# Mutating an antibody Fv against a response regulator receiver domain

The target was a response regulator receiver domain: MSEPQAKVPDQRRDIHVLLVEDEPAIGMACQRVLTGRGFKVTVAVDGQAAQSLLESNAYDICLLDIRTPQISGEELFKWIQVKRPELVPSVILTTGDVISGDTARFIQTSGRPSLPKPFAPNELLEIVTAVLGQLPYESGK

The starting design was an antibody Fv: VH: QVQLVESGGGVVQPGGSLRLSCAASGFPFRYSNMHWVRQVPGKGLEWVAIIRARRNEKYYADSVQGRFTISRDNSKKTLFLRMNSLRAEDTAVYYCAKFDLNLLALDYWGQGTLVTVSS VL: DIQMTQSPSTLSASVGDRVTITCRASQGILSFLAWYQQKPGKAPKLLIYKISRLQSGVPSRFSGSGSGTEFTLTITSLQPEDFATYYCQQLYRGGTFGQGTKVEIK

Predicted structure:
């Protein structure tokens, strides 16, 4: 009977991003930007898929579109606050170009950074870098 | 209305220890990155340490590495700086400050608390 | 630590003058550059974030520019309330400050 192997500390650890985005073009663009910088990206096309992934997987960053089908991004964030509170500091919100007063209040009270669409590739990379503290490859050197 | 209030400053001998506190209110403290910054009276600002909300990652200035420990108590909304092996050059006003992830800057600062290291 | 070199250390100027302060980073810091104003006996106040963005309530006579490793704070028409000490800060790794620039009445 083999003992479970201790997780080896990796000087180069892969950063795993959960991207919750129902728009295929936006999801593909974000995925290309992030994978081009060495991140692993899993895309969830709706909030129910995202919740299922969060129940069984670890992620370093969660990019969460507030308005997603099935389970809204707001509902998913509240679920994270209860079930995976350690992930809350890793959440980045994305929003559409039109924001209701209710959505604005949610963003403000969430304490999370938000990226209104459309956003530039450097804006995405900057906020991910800020949440992680530095880029995952060679940034510590 | 964001408020940060430092306390615990005072006079201490070289080689001694001191713990500073920063009481926070008016923002989601548990999800915020927090900094300590110090200033020798009449001199410039010197960054001391950061504690991130994400995984409680901690980074220190080279000048204090191994002697100072930053920590937090999210239930009490309090940031701490434990200072050991104090030296004369650690004499300064110590500020706590809040990092804003949208601004990528320290947007709110406390009033500071004075630490004097003298024999 | 990332070194931040700020110049000049002291600057004498008159009301109405254009003032320029320079800050150089020892390595690239992306857009993680902020400017602060500090008056005697007060905590620093955020002026500019992300190199060139004005914080709410900051007069438009303040502007920031630069990229890579070289950054500039400009005051286009100095007012009496602008006599203070100014600091740059990088927040890419930790949060090191420049040495400060004291702007004094000529």

Every structure and binding effect described here, however believable, was computed rather than measured. The prefixes H: and L: mark the binder's heavy and light chains, each numbered sequentially, and target residues have no prefix.

The heavy chain made most of the starting interface. In CDR-H1, H:P28 lay against G111 and H:Y31 against V88 and P89. In CDR-H2, H:R54 and H:R55 formed salt bridges with D60, close to the positively charged R13. CDR-H3 set H:L101 among P113, A130 and V131, while H:N102 hydrogen-bonded to the S114 backbone. From the light chain, L:S31 and L:F32 met the helix carrying E126, T129 and A130.

## 1. H:A53->S

The calculation was indifferent to H:A53->S, so the starting design remained the running best. Both alanine and serine rested against P89, suggesting that either small side chain fitted and that the hydroxyl added little.

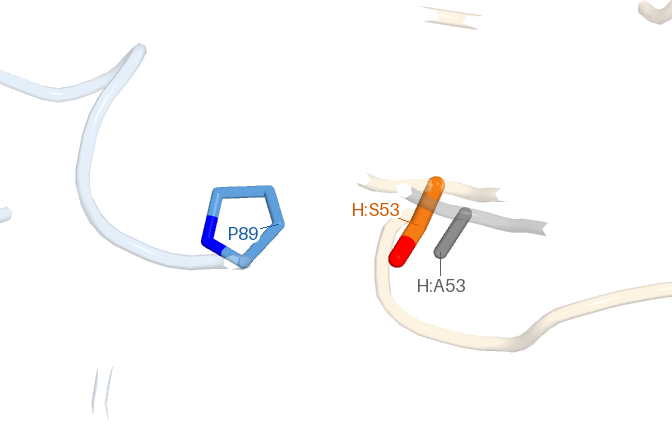
H:A53->S beside P89, with the old side chain in gray, the new one in orange and the target in blue. Only one of the repeated predictions is pictured each time, with dashes for its possible hydrogen bonds; the text follows the consensus of the predictions, so the two can differ.

## 2. H:Y31->H, H:R55->L and H:L101->I

Together, H:Y31->H, H:R55->L and H:L101->I were strongly disfavored. The mutant could not be placed reliably, leaving its contacts unknown. It shrank the ring beside V88, removed a charge paired with D60 and moved a side-chain branch beside P113, but no single mutation could be blamed.

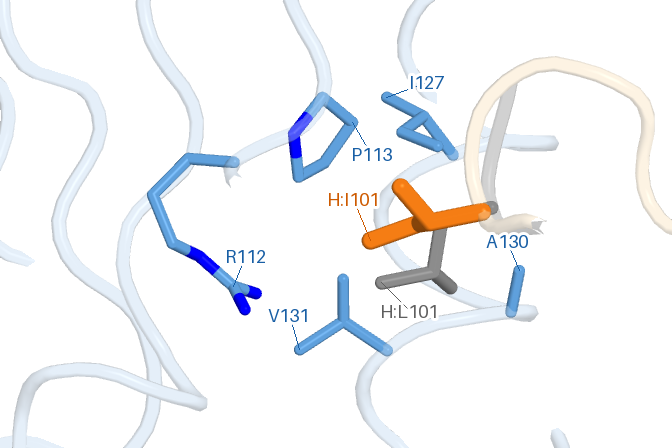
H:L101->I near P113, A130 and V131, with the mutant overlaid on the earlier pose.

## 3. H:N102->L, L:L30->Y and L:S31->N

The calculation heavily disfavored the combination of H:N102->L, L:L30->Y and L:S31->N. No dependable binding geometry emerged. Leucine lacked the amide that had bonded to S114, a possible cost, but the mutant also altered the partner of E126 and added a bulky ring to CDR-L1.

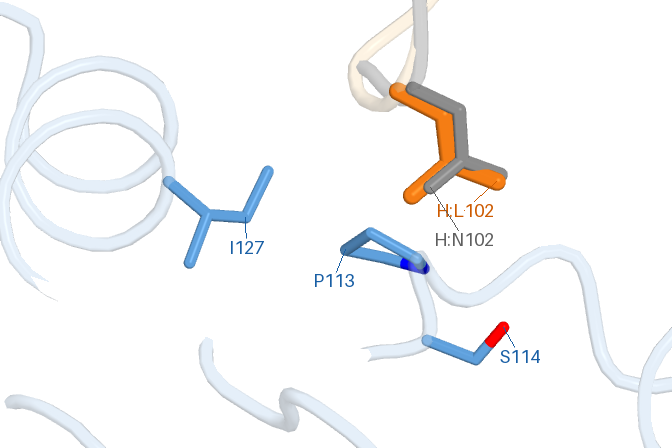
H:N102->L near P113, S114 and I127, superimposed on the earlier pose.

## 4. H:R54->I

On its own, H:R54->I was disfavored by a wide margin. The arginine had paired with the charge of D60, hydrogen-bonded to its backbone and to S90, and leaned on V131. Isoleucine could supply none of those polar side-chain interactions, which probably explained why the mutant's placement became uncertain.

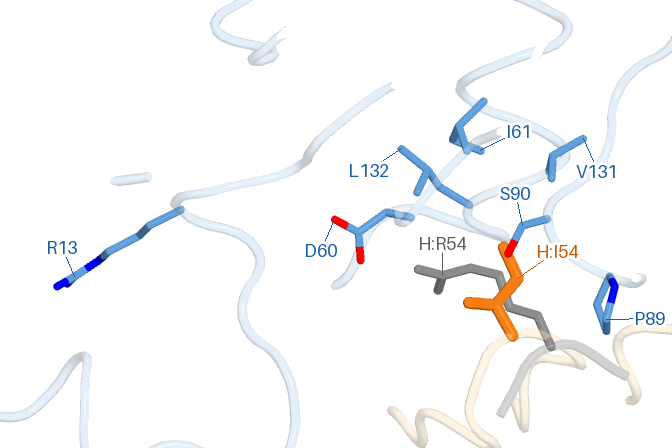
H:R54->I among R13, D60, S90 and V131.

## 5. H:L101->Y, H:N102->P and L:Y92->D

A mutant carrying H:L101->Y, H:N102->P and L:Y92->D was sharply disfavored. It put a large ring where leucine had met P113, A130 and V131, removed the amide facing S114, and charged a CDR-L3 position that had grazed T129 and L135. The modelled complex was too uncertain to suggest which mattered.

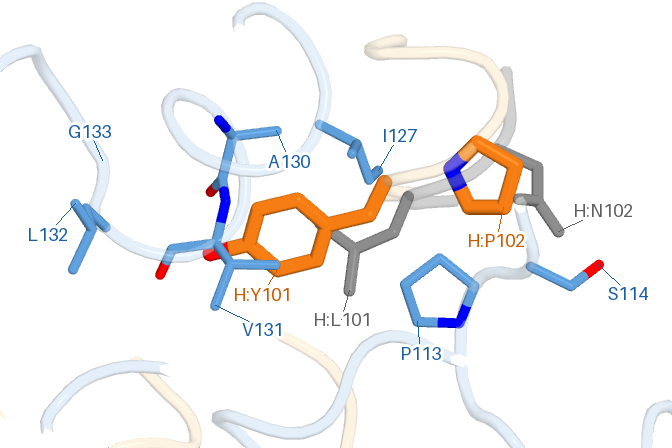
H:L101->Y and H:N102->P near P113, S114, A130 and V131, overlaid on the earlier pose.

## 6. L:L30->M

L:L30->M was favored by the calculation, and this mutant became the running best. The CDR-L1 leucine had made no consistent contact, whereas the longer, more flexible methionine reached L125 and E126. That contact accompanied the gain without necessarily causing it, since simply removing leucine might have helped.

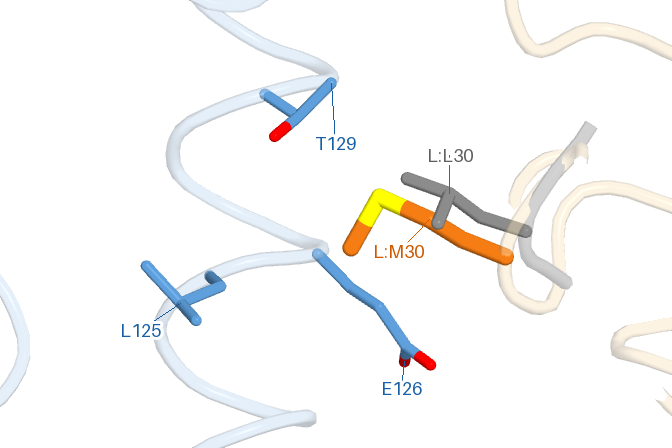
L:L30->M beside L125, E126 and T129.

## 7. H:P28->V

The calculation favored H:P28->V, which joined L:M30 in the running best. Valine sat against G111 as proline had, and H:Y31 now touched G111 too. Releasing proline's backbone constraint may have let CDR-H1 settle closer to this target loop, where glycine left room for an approach.

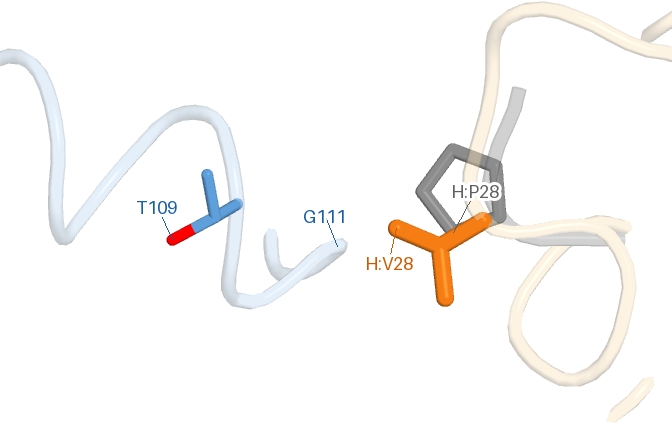
H:P28->V next to T109 and G111.

## 8. H:L104->N

H:L104->N was disfavored and set aside. This CDR-H3 leucine had only brushed E126 and A130, and asparagine kept a faint contact with A130. Elsewhere, H:R54 lost its contact with V131 and H:R55 approached the like charge of R13, so the cost may have been indirect.

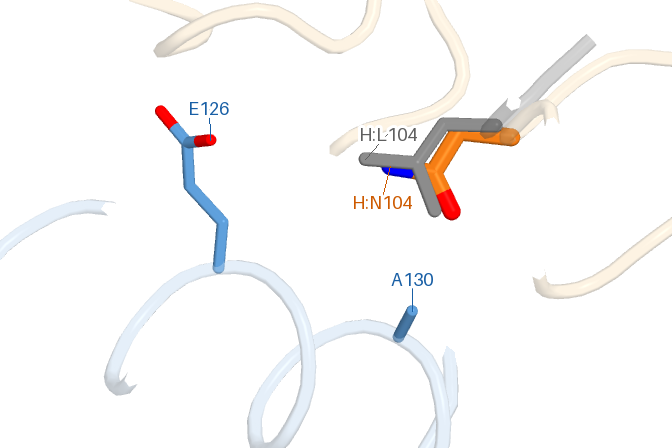
H:L104->N near E126 and A130.

## 9. H:Y59->F, L:S31->N and L:Y92->N

Combining H:Y59->F, L:S31->N and L:Y92->N gave a strongly disfavored mutant. Neither residue at H:59 engaged the target steadily, and L:N31 kept a hydrogen bond to E126. However, L:N92 only skimmed T129 and Q134, where tyrosine had packed, and L:M30 lost T129. Thinner coverage of that helix may have contributed, although the mutations were not separated.

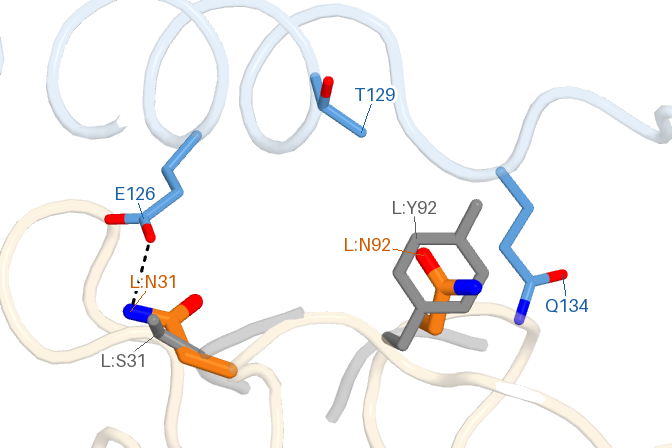
L:Y92->N and L:S31->N with E126, T129 and Q134.

## 10. H:Y31->F

Removing a hydroxyl through H:Y31->F was disfavored by the calculation. The ring still met V88 and G111 but no longer S110, and L:M30 lost contact with T129. Tyrosine's polar tip apparently suited this partly polar patch better than a bare ring did.

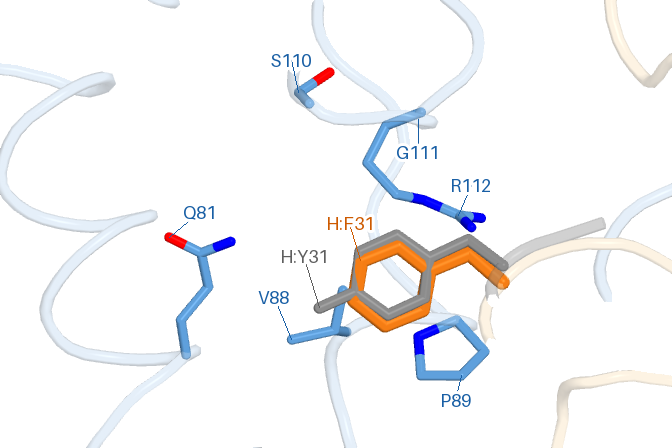
H:Y31->F among V88, P89, S110 and G111.

## 11. L:M30->E

L:M30->E was neither favored nor disfavored, and methionine stayed. Glutamate gave up the contacts with L125, E126 and T129, while L:Y92 also came away from T129. The contacts did not explain the tie, which suggested that methionine's packing was dispensable.

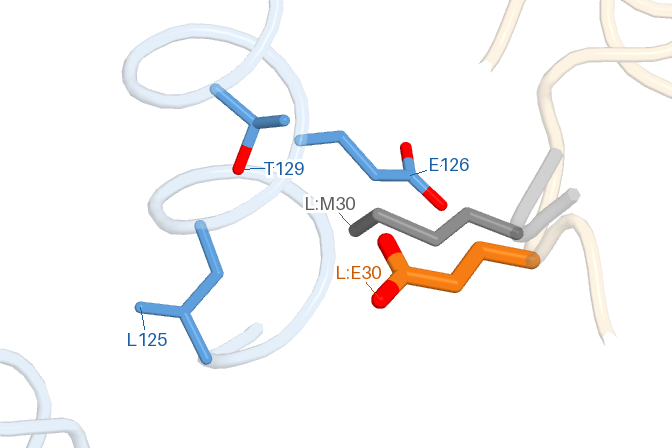
L:M30->E beside L125, E126 and T129.

## 12. H:R52->M, L:L91->N and L:Y92->L

As a set, H:R52->M, L:L91->N and L:Y92->L were favored, and all three entered the running best. H:R52 had hydrogen-bonded to the backbone of A130 and V131, whereas methionine lay against G133, just past the helix. Neither residue at L:91 made lasting contact, and L:L92 merely grazed T129, where tyrosine had covered T129 and Q134.

Elsewhere, H:Y59 took over from L:R93 against Q134, L:S31 gained a backbone hydrogen bond to E126, and H:R55 neared R13. The benefit may have come from this broader rearrangement and could not be assigned to one mutation.

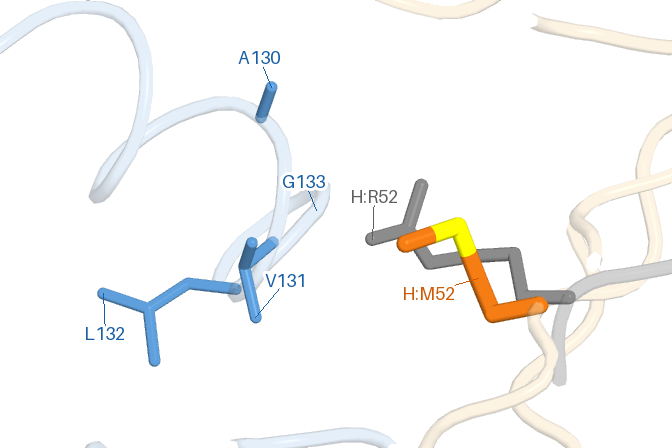
H:R52->M near A130, V131 and G133.

## 13. H:N102->I

The calculation disfavored H:N102->I. Isoleucine kept the contact with P113 but lost the hydrogen bond to S114, and the backbone bond between L:S31 and E126 also disappeared. The strand backbone at S114 probably needed a polar partner, which a hydrocarbon side chain could not provide.

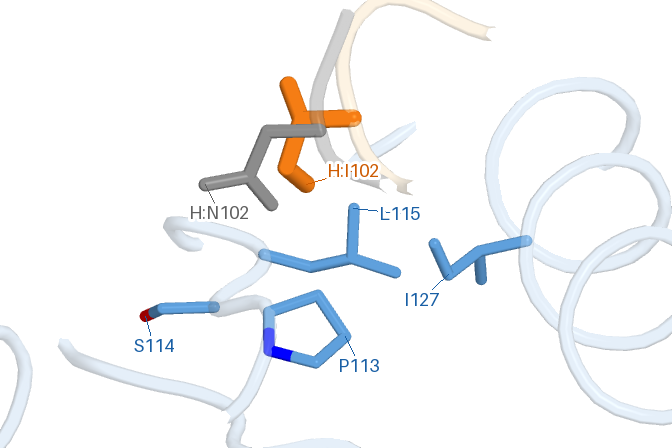
H:N102->I beside P113 and S114.

## 14. H:V28->P, H:M52->R and L:L92->Y

Restoring three starting residues with H:V28->P, H:M52->R and L:L92->Y was disfavored. Proline still touched G111, arginine regained its bonds to the A130 and V131 backbone, and tyrosine lightly met T129 and Q134. H:R55 even moved away from R13. These contacts offered no clear reason for the loss, but the outcome agreed with mutants 7 and 12.

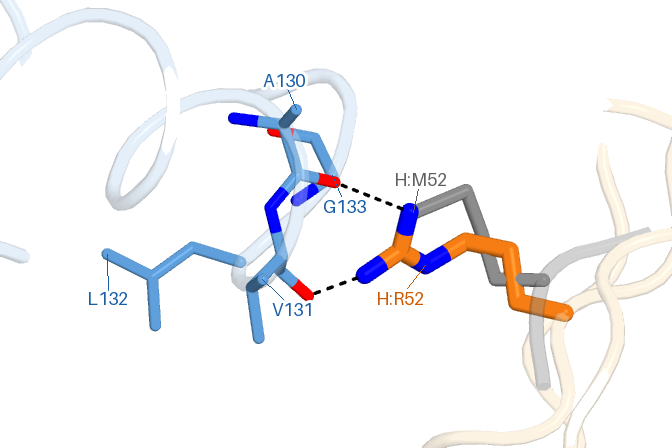
H:M52->R near A130, V131 and G133.

## 15. H:L101->P

H:L101->P came out about level with the running best, so leucine was kept. Proline retained P113 but let go of A130 and V131, and H:R54 also lost V131. A new contact between H:F99 and A130 may have compensated.

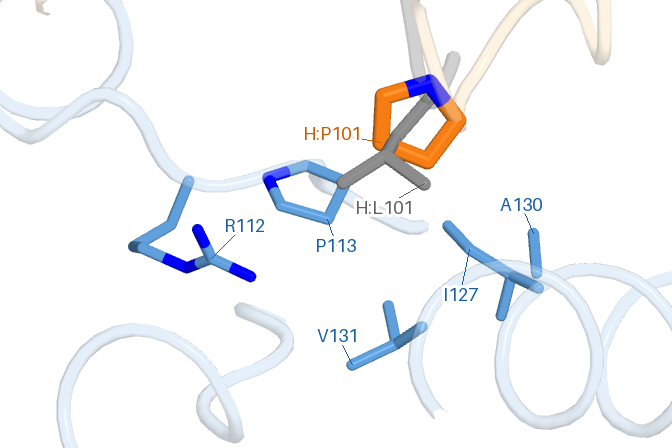
H:L101->P among P113, A130 and V131.

## 16. L:R93->D

The charge reversal L:R93->D made little difference to the calculation and was not adopted. The salt bridge to E138 vanished, aspartate found no stable partner, and H:Y59 left Q134. That ion pair on a target loop presumably contributed little.

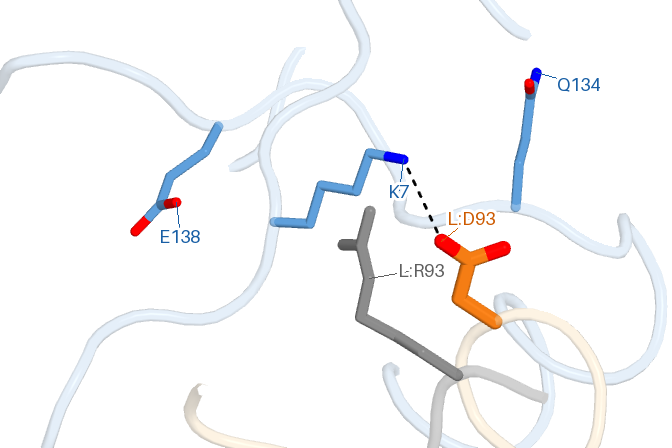
L:R93->D with K7, Q134 and E138.

## The resulting design and the target's preferences

The best design overall was mutant 12: VH: QVQLVESGGGVVQPGGSLRLSCAASGFVFRYSNMHWVRQVPGKGLEWVAIIMARRNEKYYADSVQGRFTISRDNSKKTLFLRMNSLRAEDTAVYYCAKFDLNLLALDYWGQGTLVTVSS VL: DIQMTQSPSTLSASVGDRVTITCRASQGIMSFLAWYQQKPGKAPKLLIYKISRLQSGVPSRFSGSGSGTEFTLTITSLQPEDFATYYCQQNLRGGTFGQGTKVEIK

It carried H:P28->V, H:R52->M, L:L30->M, L:L91->N and L:Y92->L. The calculation strongly favored it over the start, and its interface was predicted with confidence.

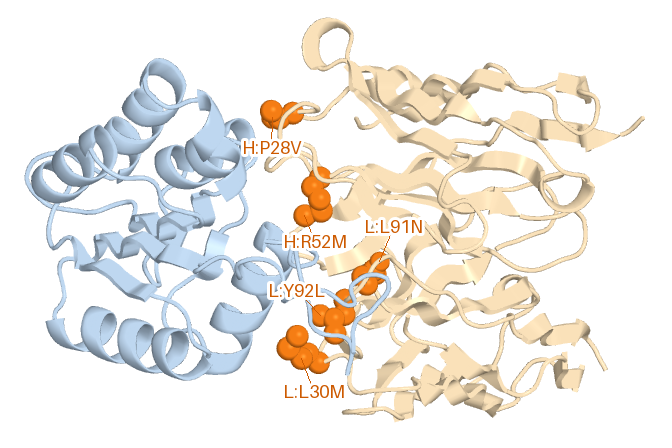
The final complex, with the target in pale blue, the binder in pale orange and side chains that differ from the start as orange spheres.

The predictions favored an interface carried by three heavy-chain residues with polar groups: arginine at H:54 for D60 and S90, asparagine at H:102 for the S114 backbone, and tyrosine at H:31 between V88 and the loop around G111. Nonpolar replacements at these positions were the clearest changes to avoid, above all at H:54. Conversely, leucine was preferred to asparagine at H:104 despite its slight contact.

Around this core, the predictions favored valine over proline at H:28 and methionine over leucine at L:30, where glutamate did about as well as methionine. H:M52, L:N91 and L:L92 were supported only as a group. L:S31 and L:F32 met the E126 helix in both the starting and final designs, but neither was tested alone. There was room for serine at H:53, proline at H:101 and aspartate at L:93, so a visible contact did not always matter for predicted affinity.